# Fitting a nanobody to ribose 5-phosphate isomerase

A glutamine sits between a cysteine and a tyrosine on a helix of our target, ribose 5-phosphate isomerase from Clostridia. Its amide tip can both give and accept hydrogen bonds, while its stem offers a little nonpolar surface.

The target sequence: MLKIKGVNKINKYENIIMILCQYYEVNYEEFNKLLKKREKSYLTVLLMKKFRCLNSEGLKEKLGIISNRSLHYKIKIAEEKILINKKFRDEYFELEEKIKENLKNA

The starting nanobody: EVQLVESGGGLVQPGGSLRLSCAASGFTFTRNDIIGWVRRAPGKGEELVARLSPVIRKTYYADSVKGRFTISADISKNTAYLQMNSLRVEDTAVYYCARLPLGGAGVDAVDIWGQGTLVTVSS

Backbone model:
């Protein structure tokens, strides 16, 4: 198995944040504002769940959430949105696919 | 020290093709870098003709070139490309490779400019 030297890797959580920034065409500060104003916060938490990043350092702070209980509540609301909101669902699946493709190519 | 160096320009007849290359030196394209191509035609202002968000492979093309131009990058070679097909006389311009920061969308956001390469489309 061939090892590539000298390449710094971004962890999965940071990679997903960068993908979201590129998708929404915002920088990190602008993205943090979107999350704190609850825009895109449900979609982001659902993606973080899908890719096993819920325990990532800083996620609750970006979401403006203090406790794991509040995080799980947000996940439950986001899961309901998948069922009932077409725009949310379409956007979620588009982002899920782009993240999967990016992680496979990493 | 930090440079973008374009190549591949030249004289071509209408309907022809050219492939522009842009090599970065003094820095490495990062996953946060947005790559662009800007052109300036004689007597005209700057036009962003293509932009690439390389991690998600999201592209933007100006309407004037959509369907004819393709932006790409090979991060391992620290190089970006612009494939230009079905060239027209109005594509005559100096073409600049550009780096934009994350969240940058237009010419005003460009923070590293190339030196430019001349493309002339003429009979």
């Amino acid at each position: 198995m061939l090892k590539i030297k000298g390449v710094n890797k971004i962890n999965k959580y940071e990679n997903i944040i960068m993908i979201l920034c590129q998708y929404y065409e915002v920088n990190y500060e602008e993205f943090n504002k979107l999350l704190k104003k609850r825009e895109k916060s449900y979609l982001t938490v659902l993606l973080m769940k899908k890719f096993r990043c819920l325990n990532s350092e800083g996620l609750k702070e970006k979401l403006g959430i203090i406790s794991n209980r509040s995080l799980h509540y947000k996940i439950k609301i986001a899961e309901e949105k998948i069922l009932i909101n077409k725009k949310f669902r379409d956007e979620y699946f588009e982002l899920e696919e782009k993240i999967k493709e990016n992680l496979k190519n990493a | 020290e930090v440079q973008l160096v374009e190549s591949g320009g030249g004289l071509v007849q209408p309907g022809g093709s050219l492939r522009l290359s842009c090599a970065a030196s003094g820095f490495t394209f990062t996953r946060n870098d947005i790559i662009g191509w800007v052109r300036r035609a004689p007597g005209k202002g700057e036009e962003l003709v293509a932009r690439l968000s390389p991690v998600i492979r999201k592209t933007y093309y100006a309407d004037s070139v959509k369907g004819r131009f393709t932006i790409s990058a090979d991060i391992s070679k620290n190089t970006a490309y612009l494939q230009m097909n079905s060239l027209r006389v109005e594509d005559t311009a100096v073409y600049y490779c550009a780096r934009l920061p994350l969240g940058g969308a237009g010419v005003d956001a460009v923070d590293i400019w190339g030196q430019g390469t001349l493309v002339t489309v003429s009979s």

All structures and binding outcomes here come from computation, and none has been measured. Residues are numbered sequentially along each chain, without an antibody scheme. Each candidate adds mutations to the current lead, the best binder so far, and is compared with it.

## 1. K58R and A105T

The starting nanobody has no reliable placement on the target, so its Lys58 (CDR2) and Ala105 (CDR3) have no assignable partners. Do K58R and A105T sacrifice binding strength?

No, predicted strength improves, and this becomes the current lead. Arg58 lies against target Tyr23 and hydrogen-bonds to its backbone, while Thr105 meets target Glu25. Either could help anchor the binder.

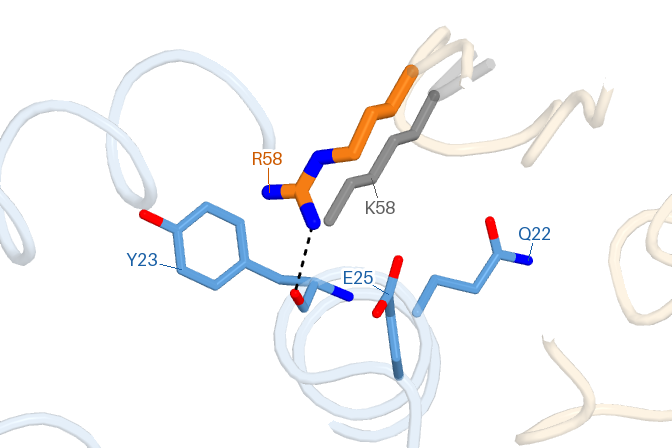
K58R beside target Gln22, Tyr23 and Glu25, with the old side chain gray, the new one orange and target residues blue. The close-ups each come from a single predicted structure, whose polar contacts are dashed; the discussion ignores those that don't recur across predictions.

## 2. I34Y and V55I

Ile34 in CDR1 grazes target Gln22, and Val55 in CDR2 rests on target Met18, Ile19 and Gln22. Do I34Y and V55I push affinity up or down?

Down, in the prediction, and the binder loses its settled position. Both side chains grow, so crowding against the helix is plausible.

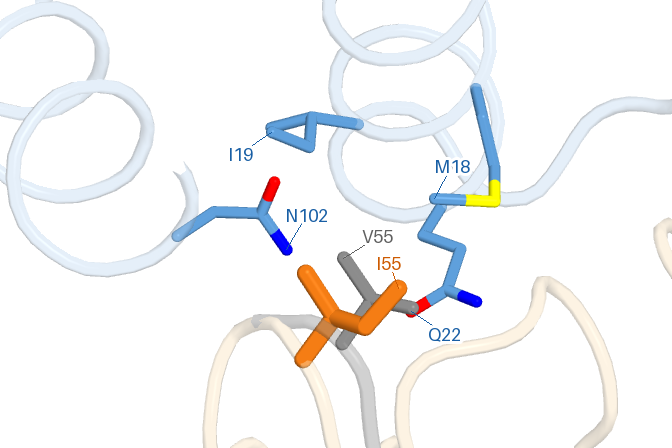
V55I beside target Met18, Ile19 and Gln22.

## 3. R31L and T105H

Arg31 in CDR1 contacts target Ile10 and Met18, and hydrogen-bonds to Asn15 and, through its own backbone, Gln22. Binder Thr105 touches target Glu25. Can we make R31L and T105H without losing binding?

No, binding is expected to drop. No dependable arrangement emerges. Leucine lacks arginine's hydrogen-bonding tip and histidine is bulkier than threonine, so either could be responsible.

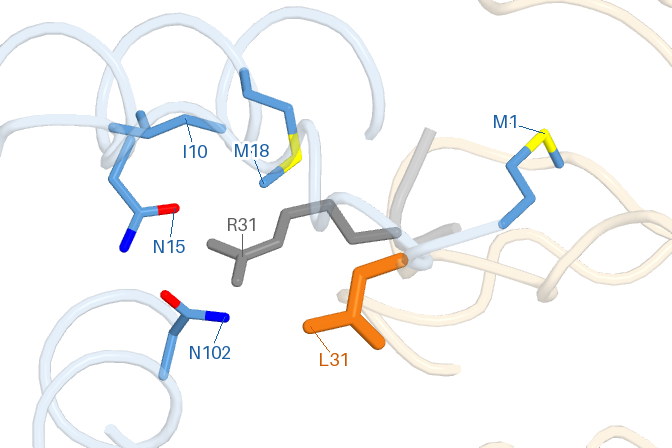
R31L near target Ile10, Asn15 and Met18.

## 4. R31N and N32F

Next to Arg31, binder Asn32 brushes target Met18, Gln22 and Tyr28. What affinity change is expected from R31N with N32F?

None to speak of, so the lead stays. The binder shifts: Phe32 covers target Asn15, Met18 and Ile19 and bonds to Gln22 through its backbone. However, Asn31 only skims the target, and binder Val55 leaves target Met18. Gains and losses may cancel.

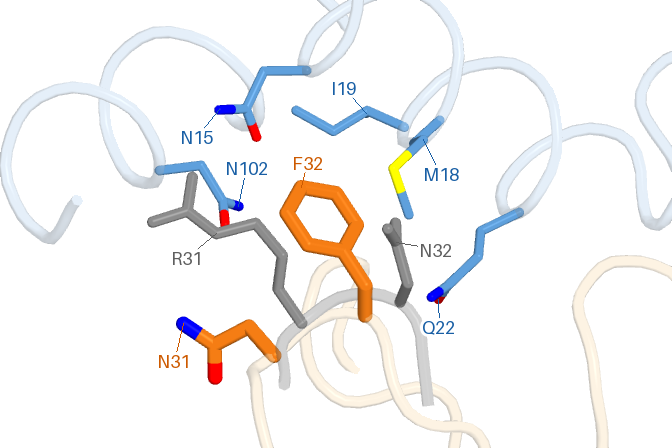
N32F and R31N near target Asn15, Met18 and Gln22, with the old binder overlaid on the new pose.

## 5. R31K and L102Q

Leu102 in CDR3 nestles among target Cys21, Gln22, Asn27 and Tyr28, while binder Arg31 bonds to target Asn15. Is the effect of R31K with L102Q enhancing, neutral or detrimental?

Detrimental, as modelled, with no convincing fit. Polar glutamine may replace leucine's packing poorly, though the pair leaves the cause open.

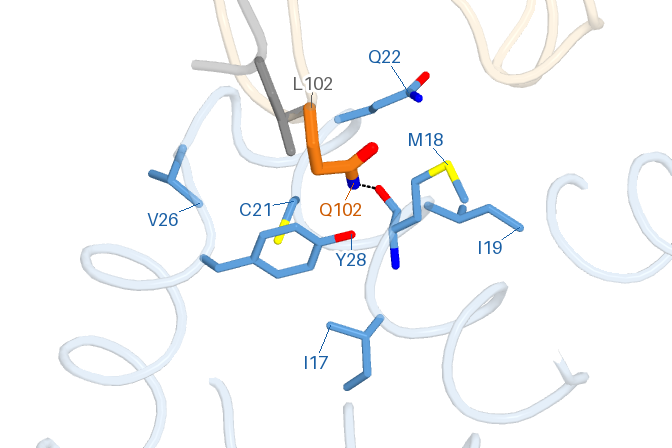
L102Q among target Cys21, Gln22 and Tyr28.

## 6. N32F and R57S

Binder Asn32 lightly touches target Met18, Gln22 and Tyr28, and Arg57 in CDR2 just reaches target Asn105. Weaker or stronger with N32F and R57S?

Stronger, by prediction, and both mutations carry forward. Phe32 presses against target Ile4 and Met18, and its backbone hydrogen-bonds to Gln22. Ser57 has no lasting partner. Binder Arg31 and Val55 release target Met18, and Arg31 loses its bond to target Gln22. The ring probably suits this greasy patch, but R57S may contribute too.

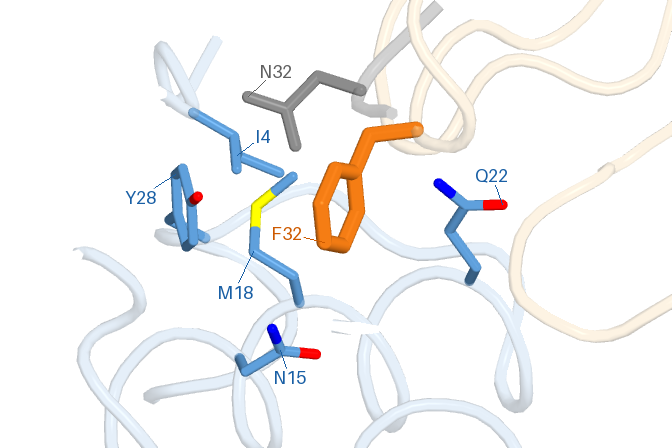
N32F beside target Ile4, Met18 and Gln22.

## 7. R31K

Binder Arg31 now only skims target Asn15, Asn102 and Ala106. Does R31K sacrifice binding strength?

No, computed strength is roughly preserved, and the lead keeps arginine. Lys31 grazes target Asn102. With such light contact, exchanging positive residues probably changes little.

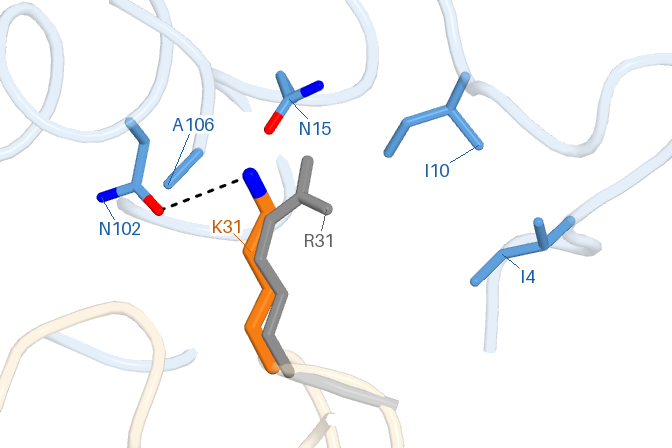
R31K near target Asn15, Asn102 and Ala106.

## 8. I56Y and G103W

Ile56 in CDR2 sits against target Gln22 and Lys98, with a backbone hydrogen bond to the latter. Gly103 in CDR3 brushes the target loop at Glu25, Val26 and Asn27. Which way do I56Y and G103W push affinity?

Sharply down, the model says. It cannot place the binder reliably, perhaps because one or both large rings lack room.

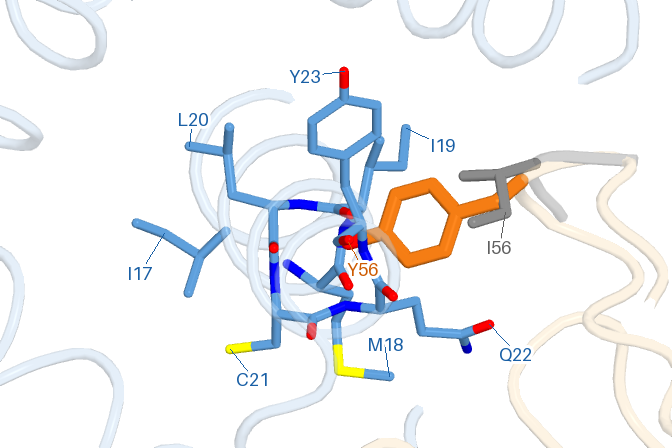
I56Y overlaid on the earlier design's pose, near target Ile19, Gln22 and Tyr23.

## 9. I56T and R99K

Binder Ile56 leans on target Gln22 and Lys98, whereas Arg99 in CDR3 has no consistent target partner. Can we order I56T with R99K without worrying about binding?

No, predicted binding drops. Thr56 makes backbone hydrogen bonds to target Gln22 and Lys98, but its packing moves from Lys98 to Tyr23. Binder Phe32 gains target Ile19, and binder Thr105 loses target Glu25. Reduced nonpolar surface at position 56 may matter, as may R99K.

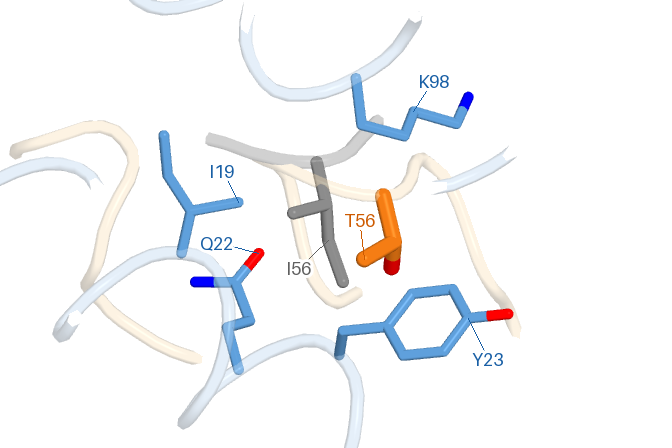
I56T beside target Gln22, Tyr23 and Lys98.

## 10. L102R

Binder Leu102 sits where target Cys21 and Gln22 meet Asn27 and Tyr28. What is the expected affinity change for L102R?

A large decrease, with no trustworthy placement. A long, charged side chain apparently fits poorly where compact, nonpolar leucine sits.

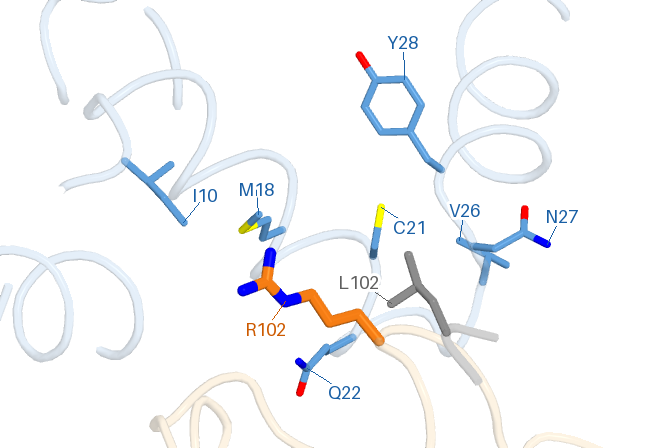
L102R among target Cys21, Gln22, Asn27 and Tyr28.

## 11. D33S and I56A

Asp33 in CDR1 makes no persistent target contact, while binder Ile56 spans target Gln22 and Lys98. Are D33S and I56A together enhancing, neutral or detrimental?

Detrimental, in the computation. Ala56 keeps the backbone bond to target Lys98 but loses the packing there, a plausible cost of shortening. Ser33 grazes target Gln22, and binder Arg31 bonds to target Asn15 again. Meanwhile, binder Ile34 leaves target Gln22, and binder Arg58 loses a salt bridge to target Glu25.

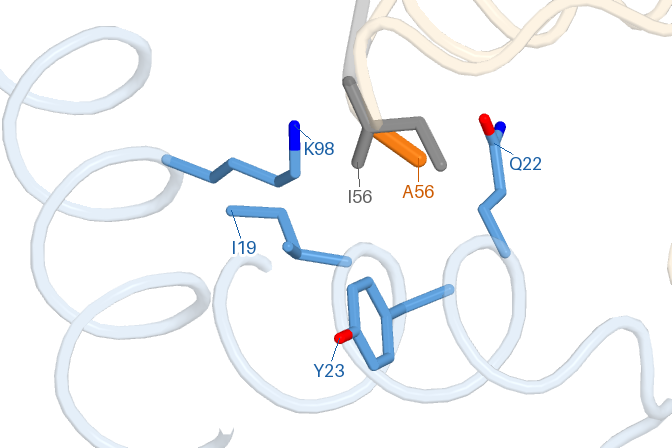
I56A beside target Gln22 and Lys98.

## 12. F32I and R58I

Binder Phe32 covers target Ile4 and Met18, and binder Arg58 holds target Tyr23 and Glu25. Weaker or stronger with F32I and R58I?

Far weaker, as predicted, and no clear binding mode remains. Isoleucine supplies neither a broad ring nor a positive charge, and either loss could matter.

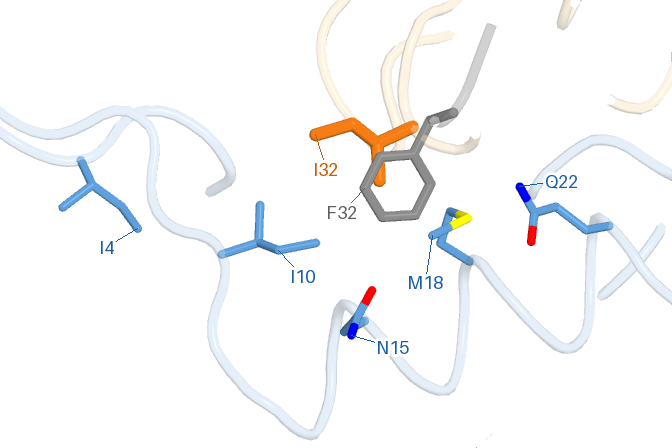
F32I near target Ile4, Met18 and Gln22.

## 13. I56E

Binder Ile56 lies against target Gln22 and the positively charged Lys98. Does I56E sacrifice binding strength?

Yes, modelled strength falls steeply, and the binder's position becomes uncertain. Despite the nearby lysine, this spot seems to reward nonpolar packing over an opposite charge.

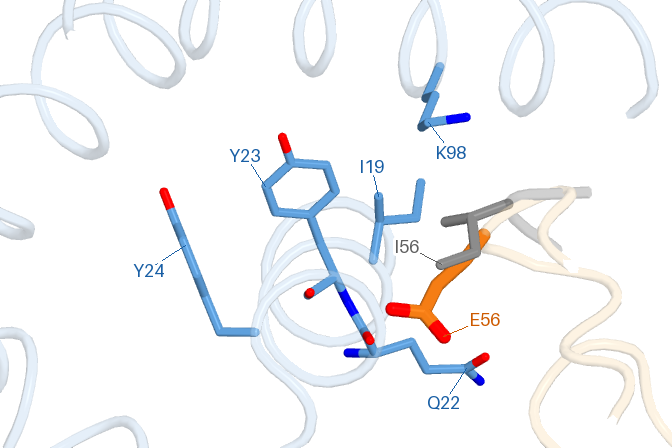
I56E overlaid on the earlier design's pose, near target Gln22, Tyr23 and Lys98.

## 14. L102P

Binder Leu102 fits against target Cys21, Gln22, Asn27 and Tyr28. Does L102P move affinity up or down?

Down, by prediction. Pro102 makes only glancing contact with target Met18, Val26 and Asn27. Proline probably lacks leucine's reach and may also reshape the loop.

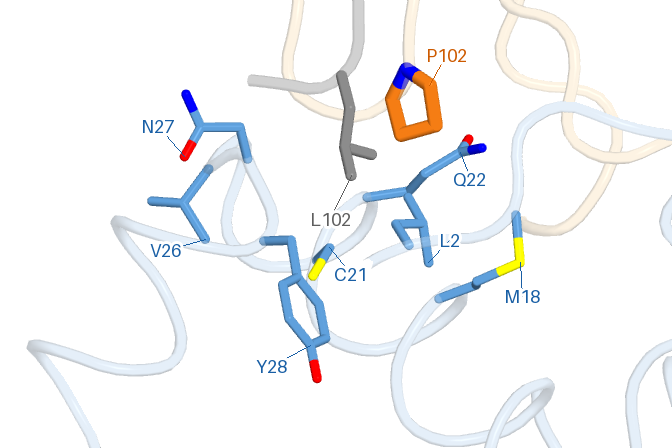
L102P near target Met18, Val26 and Asn27.

## 15. F32P and L102F

Binder Phe32 and Leu102 both engage target Gln22, one beside target Met18 and the other beside Tyr28. Can we make F32P and L102F and keep binding?

No, binding is expected to fall substantially, and no credible complex forms. Proline removes an aromatic ring and a backbone hydrogen-bond donor, while phenylalanine may be too wide for position 102.

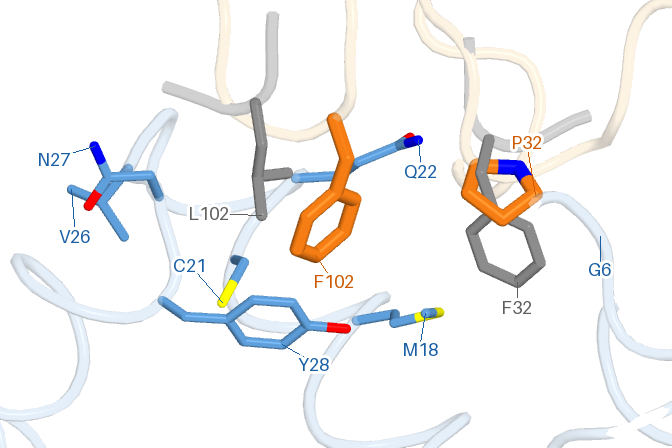
L102F and F32P near target Met18, Cys21, Gln22 and Tyr28.

## 16. S53H and I56D

Ser53 in CDR2 just reaches target Gln22, which binder Ile56 contacts along with target Lys98. What affinity change should we expect from S53H with I56D?

A large predicted decrease, leaving the binder without a definite position. This echoes I56E and suggests that acids suit position 56 poorly, although histidine could add crowding.

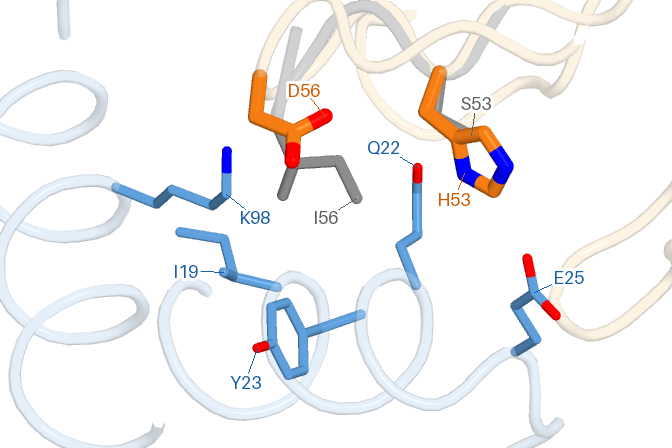
I56D and S53H overlaid on the earlier design's pose, near target Gln22 and Lys98.

## 17. D33S

Binder Asp33 has no stable partner on the target. Is D33S alone enhancing, neutral or detrimental?

Strongly enhancing, in the prediction, and it joins the lead. Ser33 has no stable partner either, so contacts do not explain the gain. Removing a charge may help CDR1 settle. In hindsight, candidate 11's loss points to I56A.

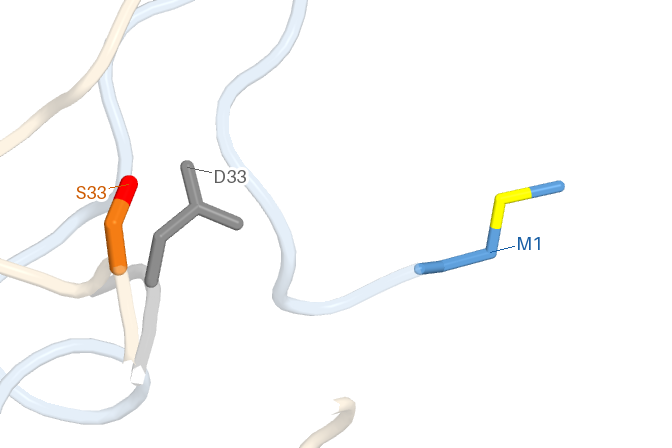
D33S with target Met1.

## What this target wants

Candidate 17 is the best overall, carrying N32F, D33S, R57S, K58R and A105T. It is predicted to bind far better than the starting nanobody, with moderate confidence in its interface.

The final sequence: EVQLVESGGGLVQPGGSLRLSCAASGFTFTRFSIIGWVRRAPGKGEELVARLSPVISRTYYADSVKGRFTISADISKNTAYLQMNSLRVEDTAVYYCARLPLGGTGVDAVDIWGQGTLVTVSS

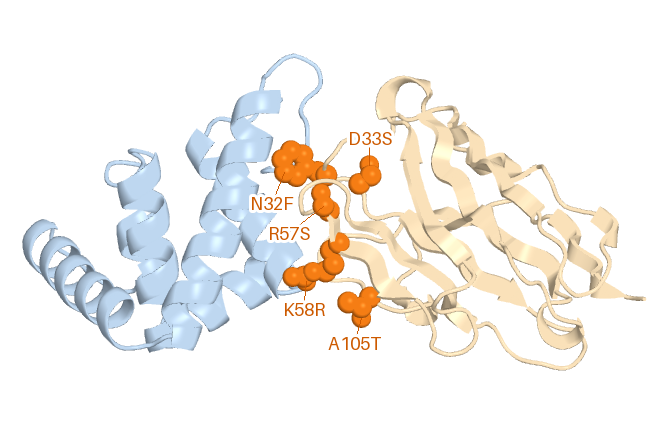
The final complex, with the target pale blue, the binder pale orange and side chains that differ from the start as orange spheres.

The predictions favor surrounding target Gln22 with nonpolar side chains from all three binder loops. In CDR1, aromatic Phe32 covers target Asn15 and Met18, while Ile34 meets the glutamine. In CDR2, branched Val55 and Ile56 reach from it toward target Asn102 and Lys98, respectively. In CDR3, Leu102 fits beside target Cys21 and Tyr28.

Around target Glu25, they favor polar partners: binder Arg51 and Arg58 form salt bridges with it, and Thr105 lies alongside. Arg58 also holds target Tyr23. Binder position 31 tolerates lysine, and position 33 does much better with serine than aspartate.

The clearest things to avoid are glutamate or alanine at binder position 56 and arginine or proline at 102. Extra bulk at 34, 55, 56, 102 or 103 also looks unfavorable in the predictions, though that evidence comes only from paired mutations.